Biochemist: The target is a bacterial superoxide dismutase, an enzyme that disposes of superoxide radicals. What is the site like?

Structural biologist: It is a mostly helical surface with adjoining loops, mixing aliphatic and aromatic side chains with polar ones. All structures here are computed rather than measured, and so is every effect on binding, judged from how the modelled interface looks.

Biochemist: The target sequence is: MEKPIEEILANLEVLPEQIRGAVRNNGGGFYNHNLYFEIMGPNAGGEPAGELAEKIKEAFGSFDAFKEEFSKAAATRFGSGWAWLVVNKDGKLKVTSTANQDNPLMPGATSCGCSQGTPILGIDVWEHAYYLNYQNRRPDYISAFFNVINWDEVSKKYEATK

The starting design, a 66-residue minibinder, is: QLSPEIKRGLRRMIEQMREMPEEFRPEVLSDERAEALGISREALEAMWRQMEEQYRQAQGLEPYLQ

Structure prediction before any mutation:
């Protein structure tokens, strides 16, 4: 079942300009943080299994290559934002990043339309996410994040896109 | 003026924003769990409070949904 927040965020341009910014920032921010909390968990880390693991190998060559590309997207996001693993319109896995509280559902938020789609994993790289524990060491935060990803939840989100 | 379809979609979005991941609510998030996540309790609390504020700000759209 498609979620109402996803439908609105994917179609921001149909909204009147007077409310578009508020919906973008508040709907987007809520969606992004909710996804971030959902994919973290106590029995976390390791690697994906099943079909998601196979699709990651297909898209990136290996899980390690995926991690490298995802980490690079997170580390090089200029300013505040997010990095993502996305299922695009063609069902292909892509890595991308977005500014501020934008996400890949939003038209024009990714560098390439090929990376627009449903995010299934995201990392918050606003300073409030990492500064207290990692200060100016964003790469250390990104590396540690892999220890807390709940790959079962990411796989469930992948399956929901089908 | 918003179309009826858009008004309905925005009302449903706002209703969906009430559904927050309660295990991360600051009042119930244990120190043990926060430590295991490798992200400071303060950062997790700030994100939770930001979600609450984003919900409150989205409720400010109600006049447009009349």
């Amino acid at each position: 079942m498609e979620k109402p927040i996803e439908e609105i965020l994917a179609n921001l341009e149909v909204l009147p300009e007077q409310i578009r910014g508020a919906v973008r920032n508040n709907g987007g921010g809520f969606y992004n943080h909710n996804l971030y909390f959902e994919i973290m968990g106590p029995n976390a880390g390791g690697e994906p299994a099943g079909e998601l693991a196979e699709k990651i190998k297909e898209a990136f060559g290996s899980f390690d290559a995926f991690k490298e590309e995802f980490s690079k997207a997170a580390a090089t996001r200029f300013g505040s934002g997010w990095a993502w693993l996305v299922v695009n319109k063609d069902g292909k896995l892509k890595v991308t990043s977005t500014a501020n509280q934008d996400n890949p559902l939003m038209p024009g938020a990714t560098s390439c339309g090929c990376s627009q789609g449903t995010p299934i994993l995201g990392i918050d790289v606003w300073e409030h996410a990492y500064y207290l524990n990692y200060q100016n060491r964003r790469p250390d935060y990104i590396s540690a994040f892999f220890n807390v990803i709940n790959w079962d939840e990411v796989s469930k989100k992948y399956e929901a896109t089908k | 003026q918003l179309s009826p379809e858009i008004k309905r979609g925005l009302r449903r979005m706002i209703e969906q924003m009430r559904e927050m991941p309660e295990e991360f609510r600051p009042e119930v998030l244990s120190d043990e769990r926060a430590e295991a996540l490798g992200i400071s309790r303060e950062a997790l609390e700030a994100m939770w409070r930001q979600m609450e504020e984003q919900y409150r700000q989205a409720q400010g759209l109600e006049p447009y949904l009349q």

How do they meet?

Structural biologist: The binder's first helix lies against target I5, I8, V23 and F30. Its second helix and the following loop reach target M40, Y141 and V148, and its third helix runs along target N26 to F37.

Biochemist: Quick sanity check on the binder mutations L to F at position 10, A to I at position 43 and M to F at position 47: gain, loss, or wash?

Structural biologist: A large predicted loss, with no reliable placement on the target. Originally, L10 sits against target I8, L15 and V23, M47 lies among target H33, Y36, F37, H128 and A129, and A43 grazes the area around target L132. Each replacement is bulkier, so crowding is plausible, but none can be singled out.

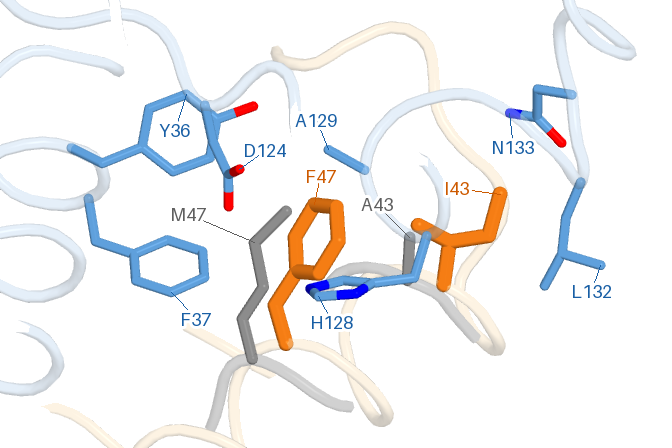
Binder mutations M to F at position 47 and A to I at position 43 near target Y36, F37, H128 and L132, with old side chains gray, new ones orange and target residues blue. Only one of the repeated predictions is pictured each time, with dashes for its possible hydrogen bonds; some don't hold up in repeat predictions, and the text doesn't count them.

Biochemist: With R to F at position 12 and M to V at position 51, is the binder stronger or weaker than the working design?

Structural biologist: Far weaker in the prediction, again without a dependable pose. Binder R12 normally rests on target P4, and M51 reaches target F30, H33, N34 and F37. Short, branched valine may not span that patch, though either mutation could be responsible.

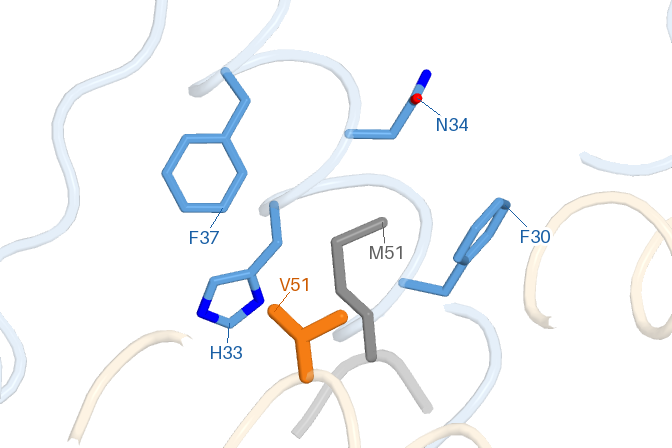
M to V at position 51, near target F30, H33, N34 and F37.

Biochemist: Should I prioritize G to D at position 9 with Q to V at position 50?

Structural biologist: No, predicted binding falls sharply and the docking becomes uncertain. Binder G9 only brushes target P4 and I8, as Q50 does target H33, Q101 and H128. A charge beside greasy I8 could be costly, and valine suits helices poorly, but such light contacts settle little.

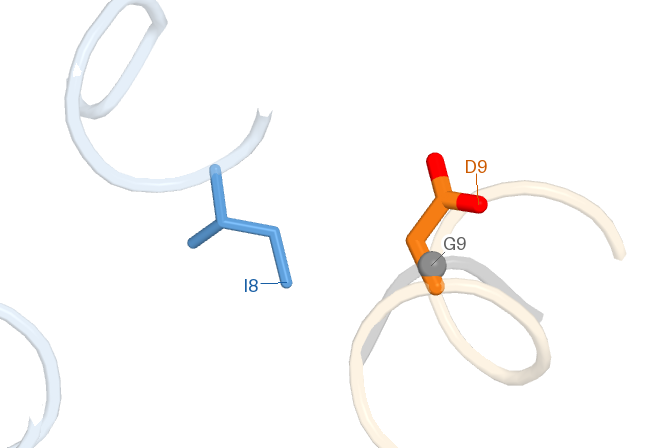
G to D at position 9, near target I8.

Biochemist: Assuming we built R to F at position 33, Q to E at position 50 and Q to H at position 54, would it beat the working design?

Structural biologist: Most likely yes, by the prediction, and it becomes the working design. Binder R33 only skims target M40, G41 and P42, whereas F33 settles onto them and V148, a nonpolar patch suited to a ring. Binder E50 now leans on target H33. Binder H54 keeps target N26, G29 and F30, adds N25, and trades a hydrogen bond to the F30 backbone for one to N26. Any of the three may contribute.

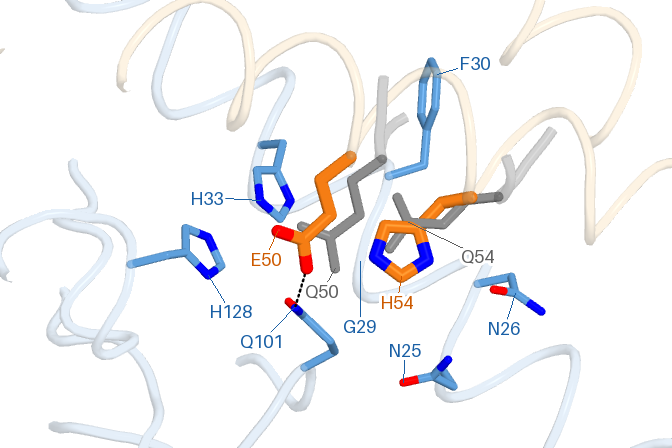
Q to H at position 54 and Q to E at position 50, near target N25, N26, F30 and H33.

Biochemist: Gain, loss, or wash for L to F at position 2 with M to F at position 20?

Structural biologist: A large computed loss. Binder F2 keeps target P16 and I19 and adds Q18, while F20 keeps target F30 and N34. However, binder L10 comes off target I8, and binder F24 off target F37. The rings may disturb their neighbours' fit.

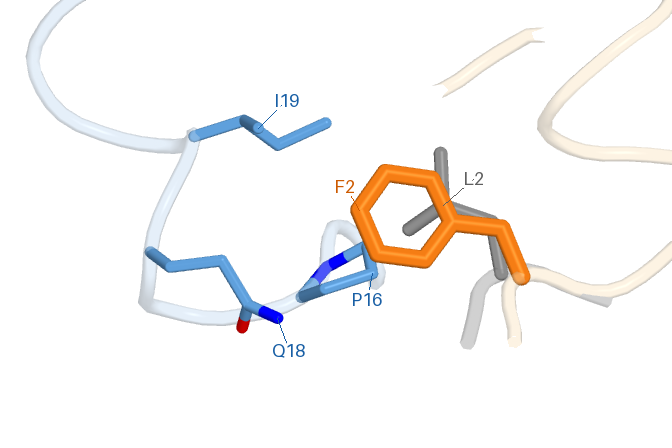
L to F at position 2, near target P16, Q18 and I19.

Biochemist: Is P to L at position 21 with L to V at position 29 stronger or weaker?

Structural biologist: Predicted stronger, so both mutations join the working design. Binder L21 touches target F30 just as proline does, and V29 grazes target F37, where leucine has no lasting contact. Binder L10 also gains contact with target V23. These small shifts explain little, though removing proline might steady the first helix.

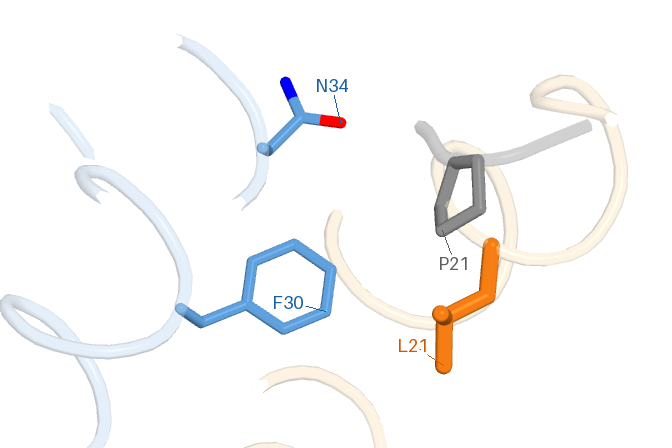
P to L at position 21, near target F30 and N34.

Biochemist: Is Q to E at position 16 worth prioritizing?

Structural biologist: No, expected binding drops steeply. Binder Q16 lies against target K3, P4 and I5 and hydrogen-bonds to the I5 backbone. Glutamate retains that bond but loses K3, and binder F24 leaves target F37. With the shape almost unchanged, I suspect the charge, which may be unwelcome against backbone and near target E2.

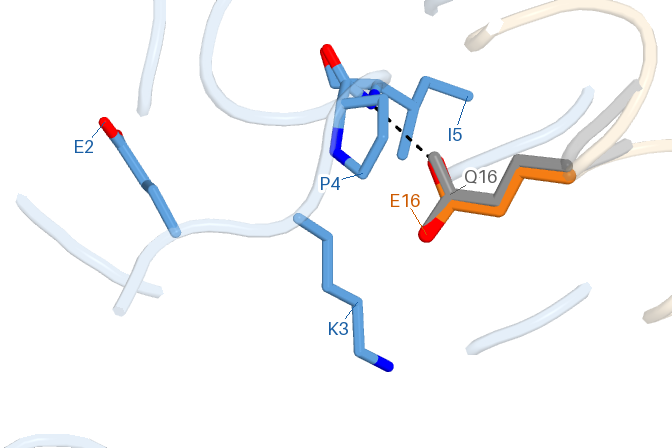
Q to E at position 16, near target E2, K3, P4 and I5.

Biochemist: If built, would Q to K at position 16, F to M at position 33 and H to L at position 54 beat the working design?

Structural biologist: Probably not; it is predicted to fall short. The pose shifts, and binder K16 abandons target K3, P4 and I5 for F30. Binder M33 holds target M40 but not V148, and L54 has no side-chain group to hydrogen-bond with target N26. These losses can't be weighed separately.

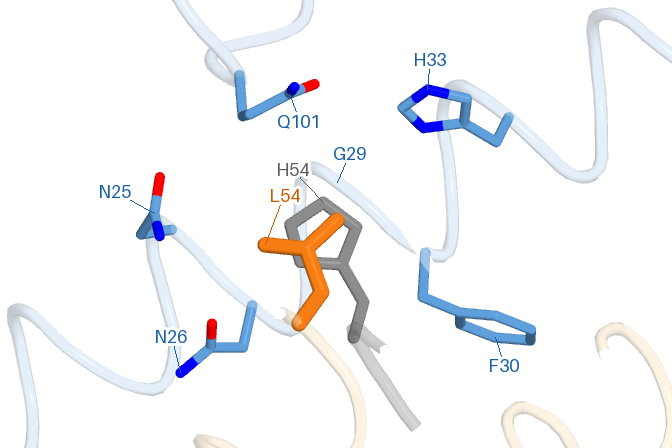
H to L at position 54, near target N25, N26, G29 and F30.

Biochemist: Quick check on E to M at position 50 with Y to M at position 64: gain, loss, or wash?

Structural biologist: A predicted wash, so the working design stays. Binder E50 hydrogen-bonds to target H33 and H128, while methionine merely rests on H33. Binder M64 meets target I19 as tyrosine does. Apparently those hydrogen bonds are dispensable, unless the two mutations offset each other.

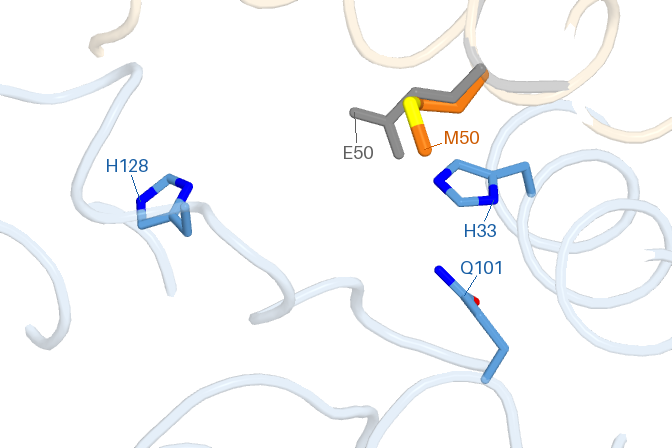
E to M at position 50, near target H33, Q101 and H128.

Biochemist: Does S to T at position 30 make a stronger or weaker binder?

Structural biologist: Weaker, as modelled. Neither residue keeps in contact with the target, and the only addition is binder Y64 touching target Q18. The contacts don't explain it; perhaps the branched side chain alters the binder's loop.

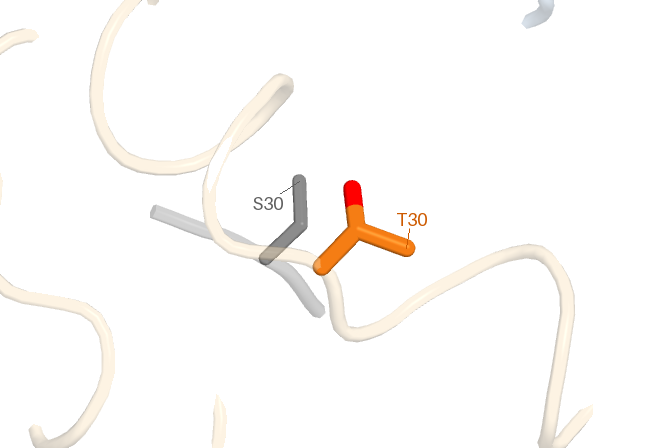
S to T at position 30, with no target residue close enough to draw.

Biochemist: Should I prioritize I to H at position 39 with Q to H at position 57?

Structural biologist: No, predicted binding falls a long way. Binder I39 nestles against target Y130 and Y141; histidine keeps Y141 and hydrogen-bonds to the A129 backbone, but loses Y130. Binder position 57 stays on target N26, while binder F33 leaves target V148. A polar ring may suit those tyrosines poorly, though it isn't tested alone.

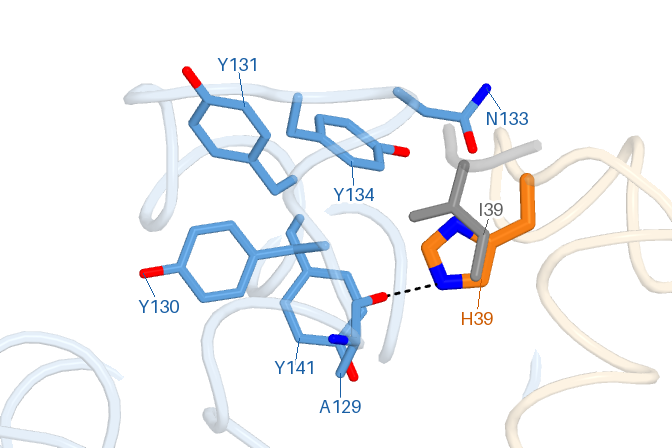
I to H at position 39, near target A129, Y130 and Y141.

Biochemist: Would a design with E to T at position 50, Q to E at position 57 and L to I at position 61 beat the working design?

Structural biologist: Probably not; it is expected to bind less well. Binder T50 touches target H33 without the histidine hydrogen bonds, E57 stays on target N26, and I61 adds target V23 to I19. Methionine also lacks those bonds, so I suspect instead the shorter reach at 50, or two beta-branched residues straining the third helix.

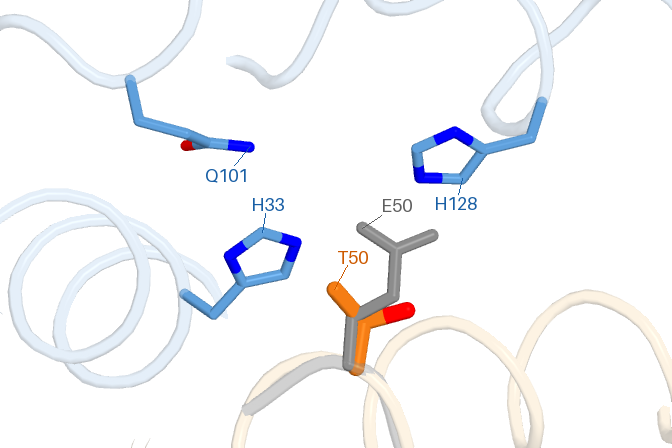
E to T at position 50, near target H33, Q101 and H128.

Biochemist: L to F at position 10 with Y to R at position 64: gain, loss, or wash?

Structural biologist: A heavy predicted loss. Binder L10 fits against target I8 and V23, but phenylalanine hardly reaches either, and binder M13 loses V23 too. Binder R64 still meets target I19. The ring may fit this aliphatic patch badly, although arginine could share the blame.

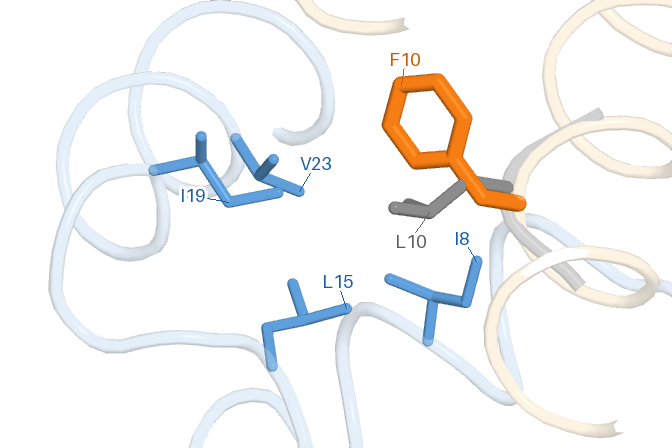
L to F at position 10, near target I8, L15, I19 and V23.

Biochemist: Is W to V at position 48 stronger or weaker than the working design?

Structural biologist: Stronger in the prediction, and it is carried forward. Both side chains touch target F37, but with valine present, binder R25 forms hydrogen bonds to the backbone of target F37, E38 and M40. Removing the bulky indole plausibly lets that loop settle against the target.

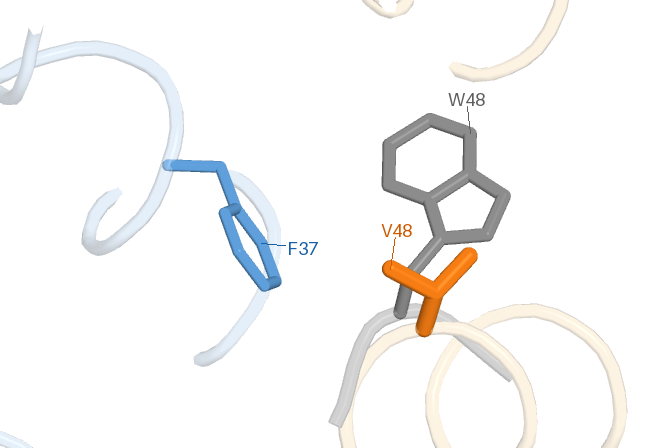
W to V at position 48, beside target F37.

Biochemist: Does R to Y at position 25 deserve priority?

Structural biologist: No, computed binding falls sharply. Tyrosine leans on target F37 but gives up arginine's backbone hydrogen bonds, and binder Q16 loses its bond to target I5. Arginine can donate to several carbonyls at a helix end, which tyrosine probably cannot match.

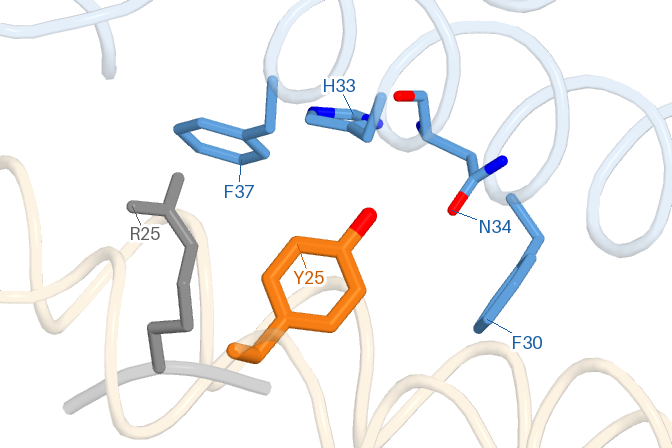
R to Y at position 25 near target F30, N34 and F37, with the old binder overlaid on the new pose.

Biochemist: Assuming we built G to A at position 38, E to A at position 50 and Q to N at position 57, would it beat the working design?

Structural biologist: Probably not; the prediction is weaker, with a shifted pose. Binder position 38 loses its light touch on target N133, and position 57 leaves target N26. Binder A50 cannot hydrogen-bond to target H33 and only brushes N26. Shorter side chains or a stiffer loop could each be responsible.

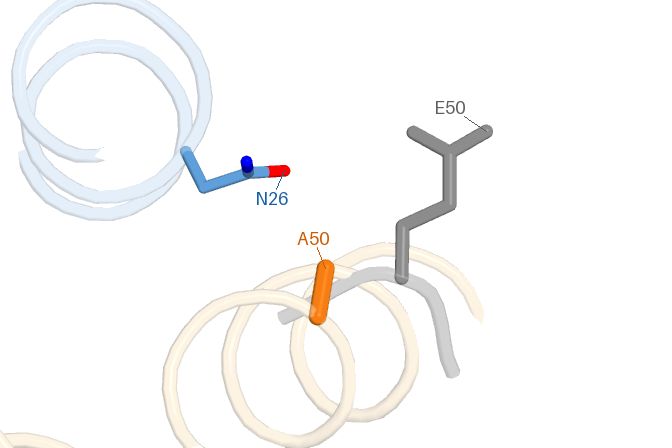
E to A at position 50 near target N26, with the old binder overlaid on the new pose.

Biochemist: Gain, loss, or wash for M to W at position 17, F to R at position 33 and M to K at position 47?

Structural biologist: A computed wash, so it isn't kept, though the pose moves. Binder W17 extends from target F30 to G29 and H33 and bonds to the N26 backbone. Binder K47 swaps target Y36, F37 and A129 for a hydrogen bond to H33 and a salt bridge with D124. Binder R33 loses the target M40 patch entirely. Gains and losses may cancel.

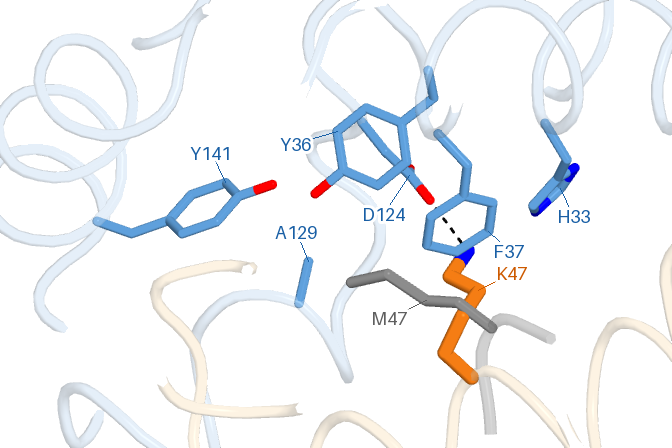
M to K at position 47, near target H33, Y36, F37 and D124.

Biochemist: Stronger or weaker with S to T at position 40?

Structural biologist: Neither; it is predicted about on par, and serine stays. Both residues only skim target L132 and N133, so the extra methyl seems to have little to do.

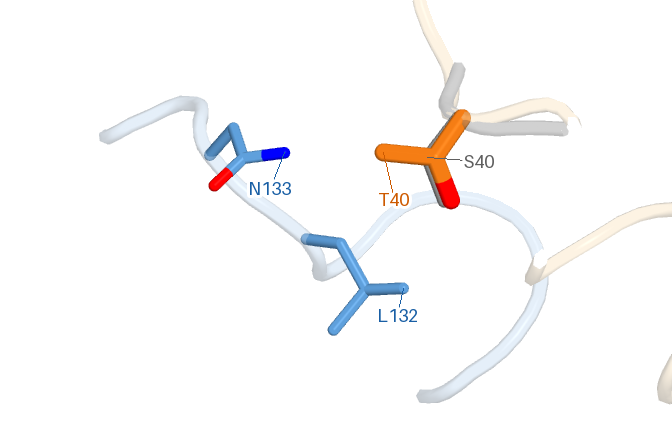
S to T at position 40, near target L132 and N133.

Biochemist: Should I prioritize L to F at position 10, L to A at position 37 and Y to W at position 55?

Structural biologist: No, predicted binding is far lower. Binder L37 covers target Y141, F145 and V148, whereas alanine reaches only V148. Binder F10 again barely meets target I8 and V23, and W55 keeps tyrosine's contact with target F30. Either lost leucine could account for it.

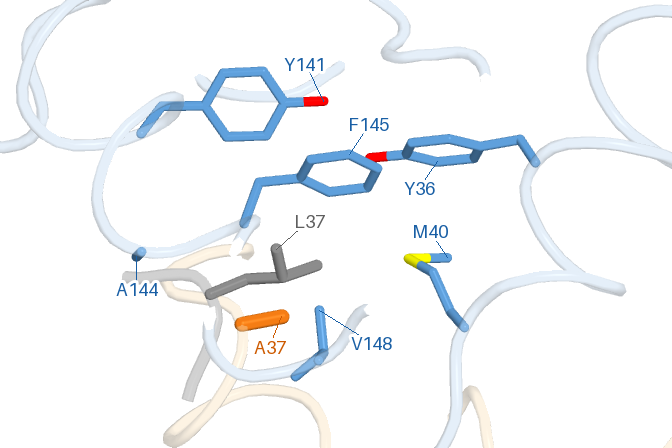
L to A at position 37, near target Y141, F145 and V148.

Biochemist: Which design is best overall?

Structural biologist: The one carrying P to L at position 21, L to V at position 29, R to F at position 33, W to V at position 48, Q to E at position 50 and Q to H at position 54. Its interface is confidently modelled, and its predicted binding is far better than the starting design's.

Its sequence is: QLSPEIKRGLRRMIEQMREMLEEFRPEVVSDEFAEALGISREALEAMVREMEEHYRQAQGLEPYLQ

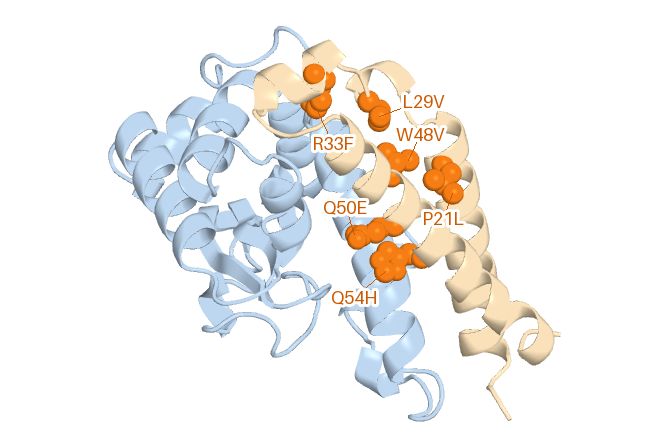
The final complex, with the target pale blue, the binder pale orange and side chains that differ from the start as orange spheres.

Biochemist: What does this target want from a binder?

Structural biologist: The predictions favor well-fitted nonpolar side chains: binder L10 and M13 on target I8 and V23, M17, L21 and M51 around target F30, and a compact V48 beside target F37. Binder F33, L37 and I39 cover the patch spanning target M40, Y141 and V148, though a shifted pose can manage without F33.

They also favor a neutral amide at binder position 16 and arginine at 25, both bonding to target backbone. Histidine at 54 beside target N26 and a long side chain at 50 look useful, with less certainty because neither is tested alone.

They argue against glutamate at binder position 16, tyrosine at 25, threonine at 30 and tryptophan at 48. Phenylalanine at 10 and shortened side chains at 37 or 51 are suspect too, although they only appear alongside other mutations.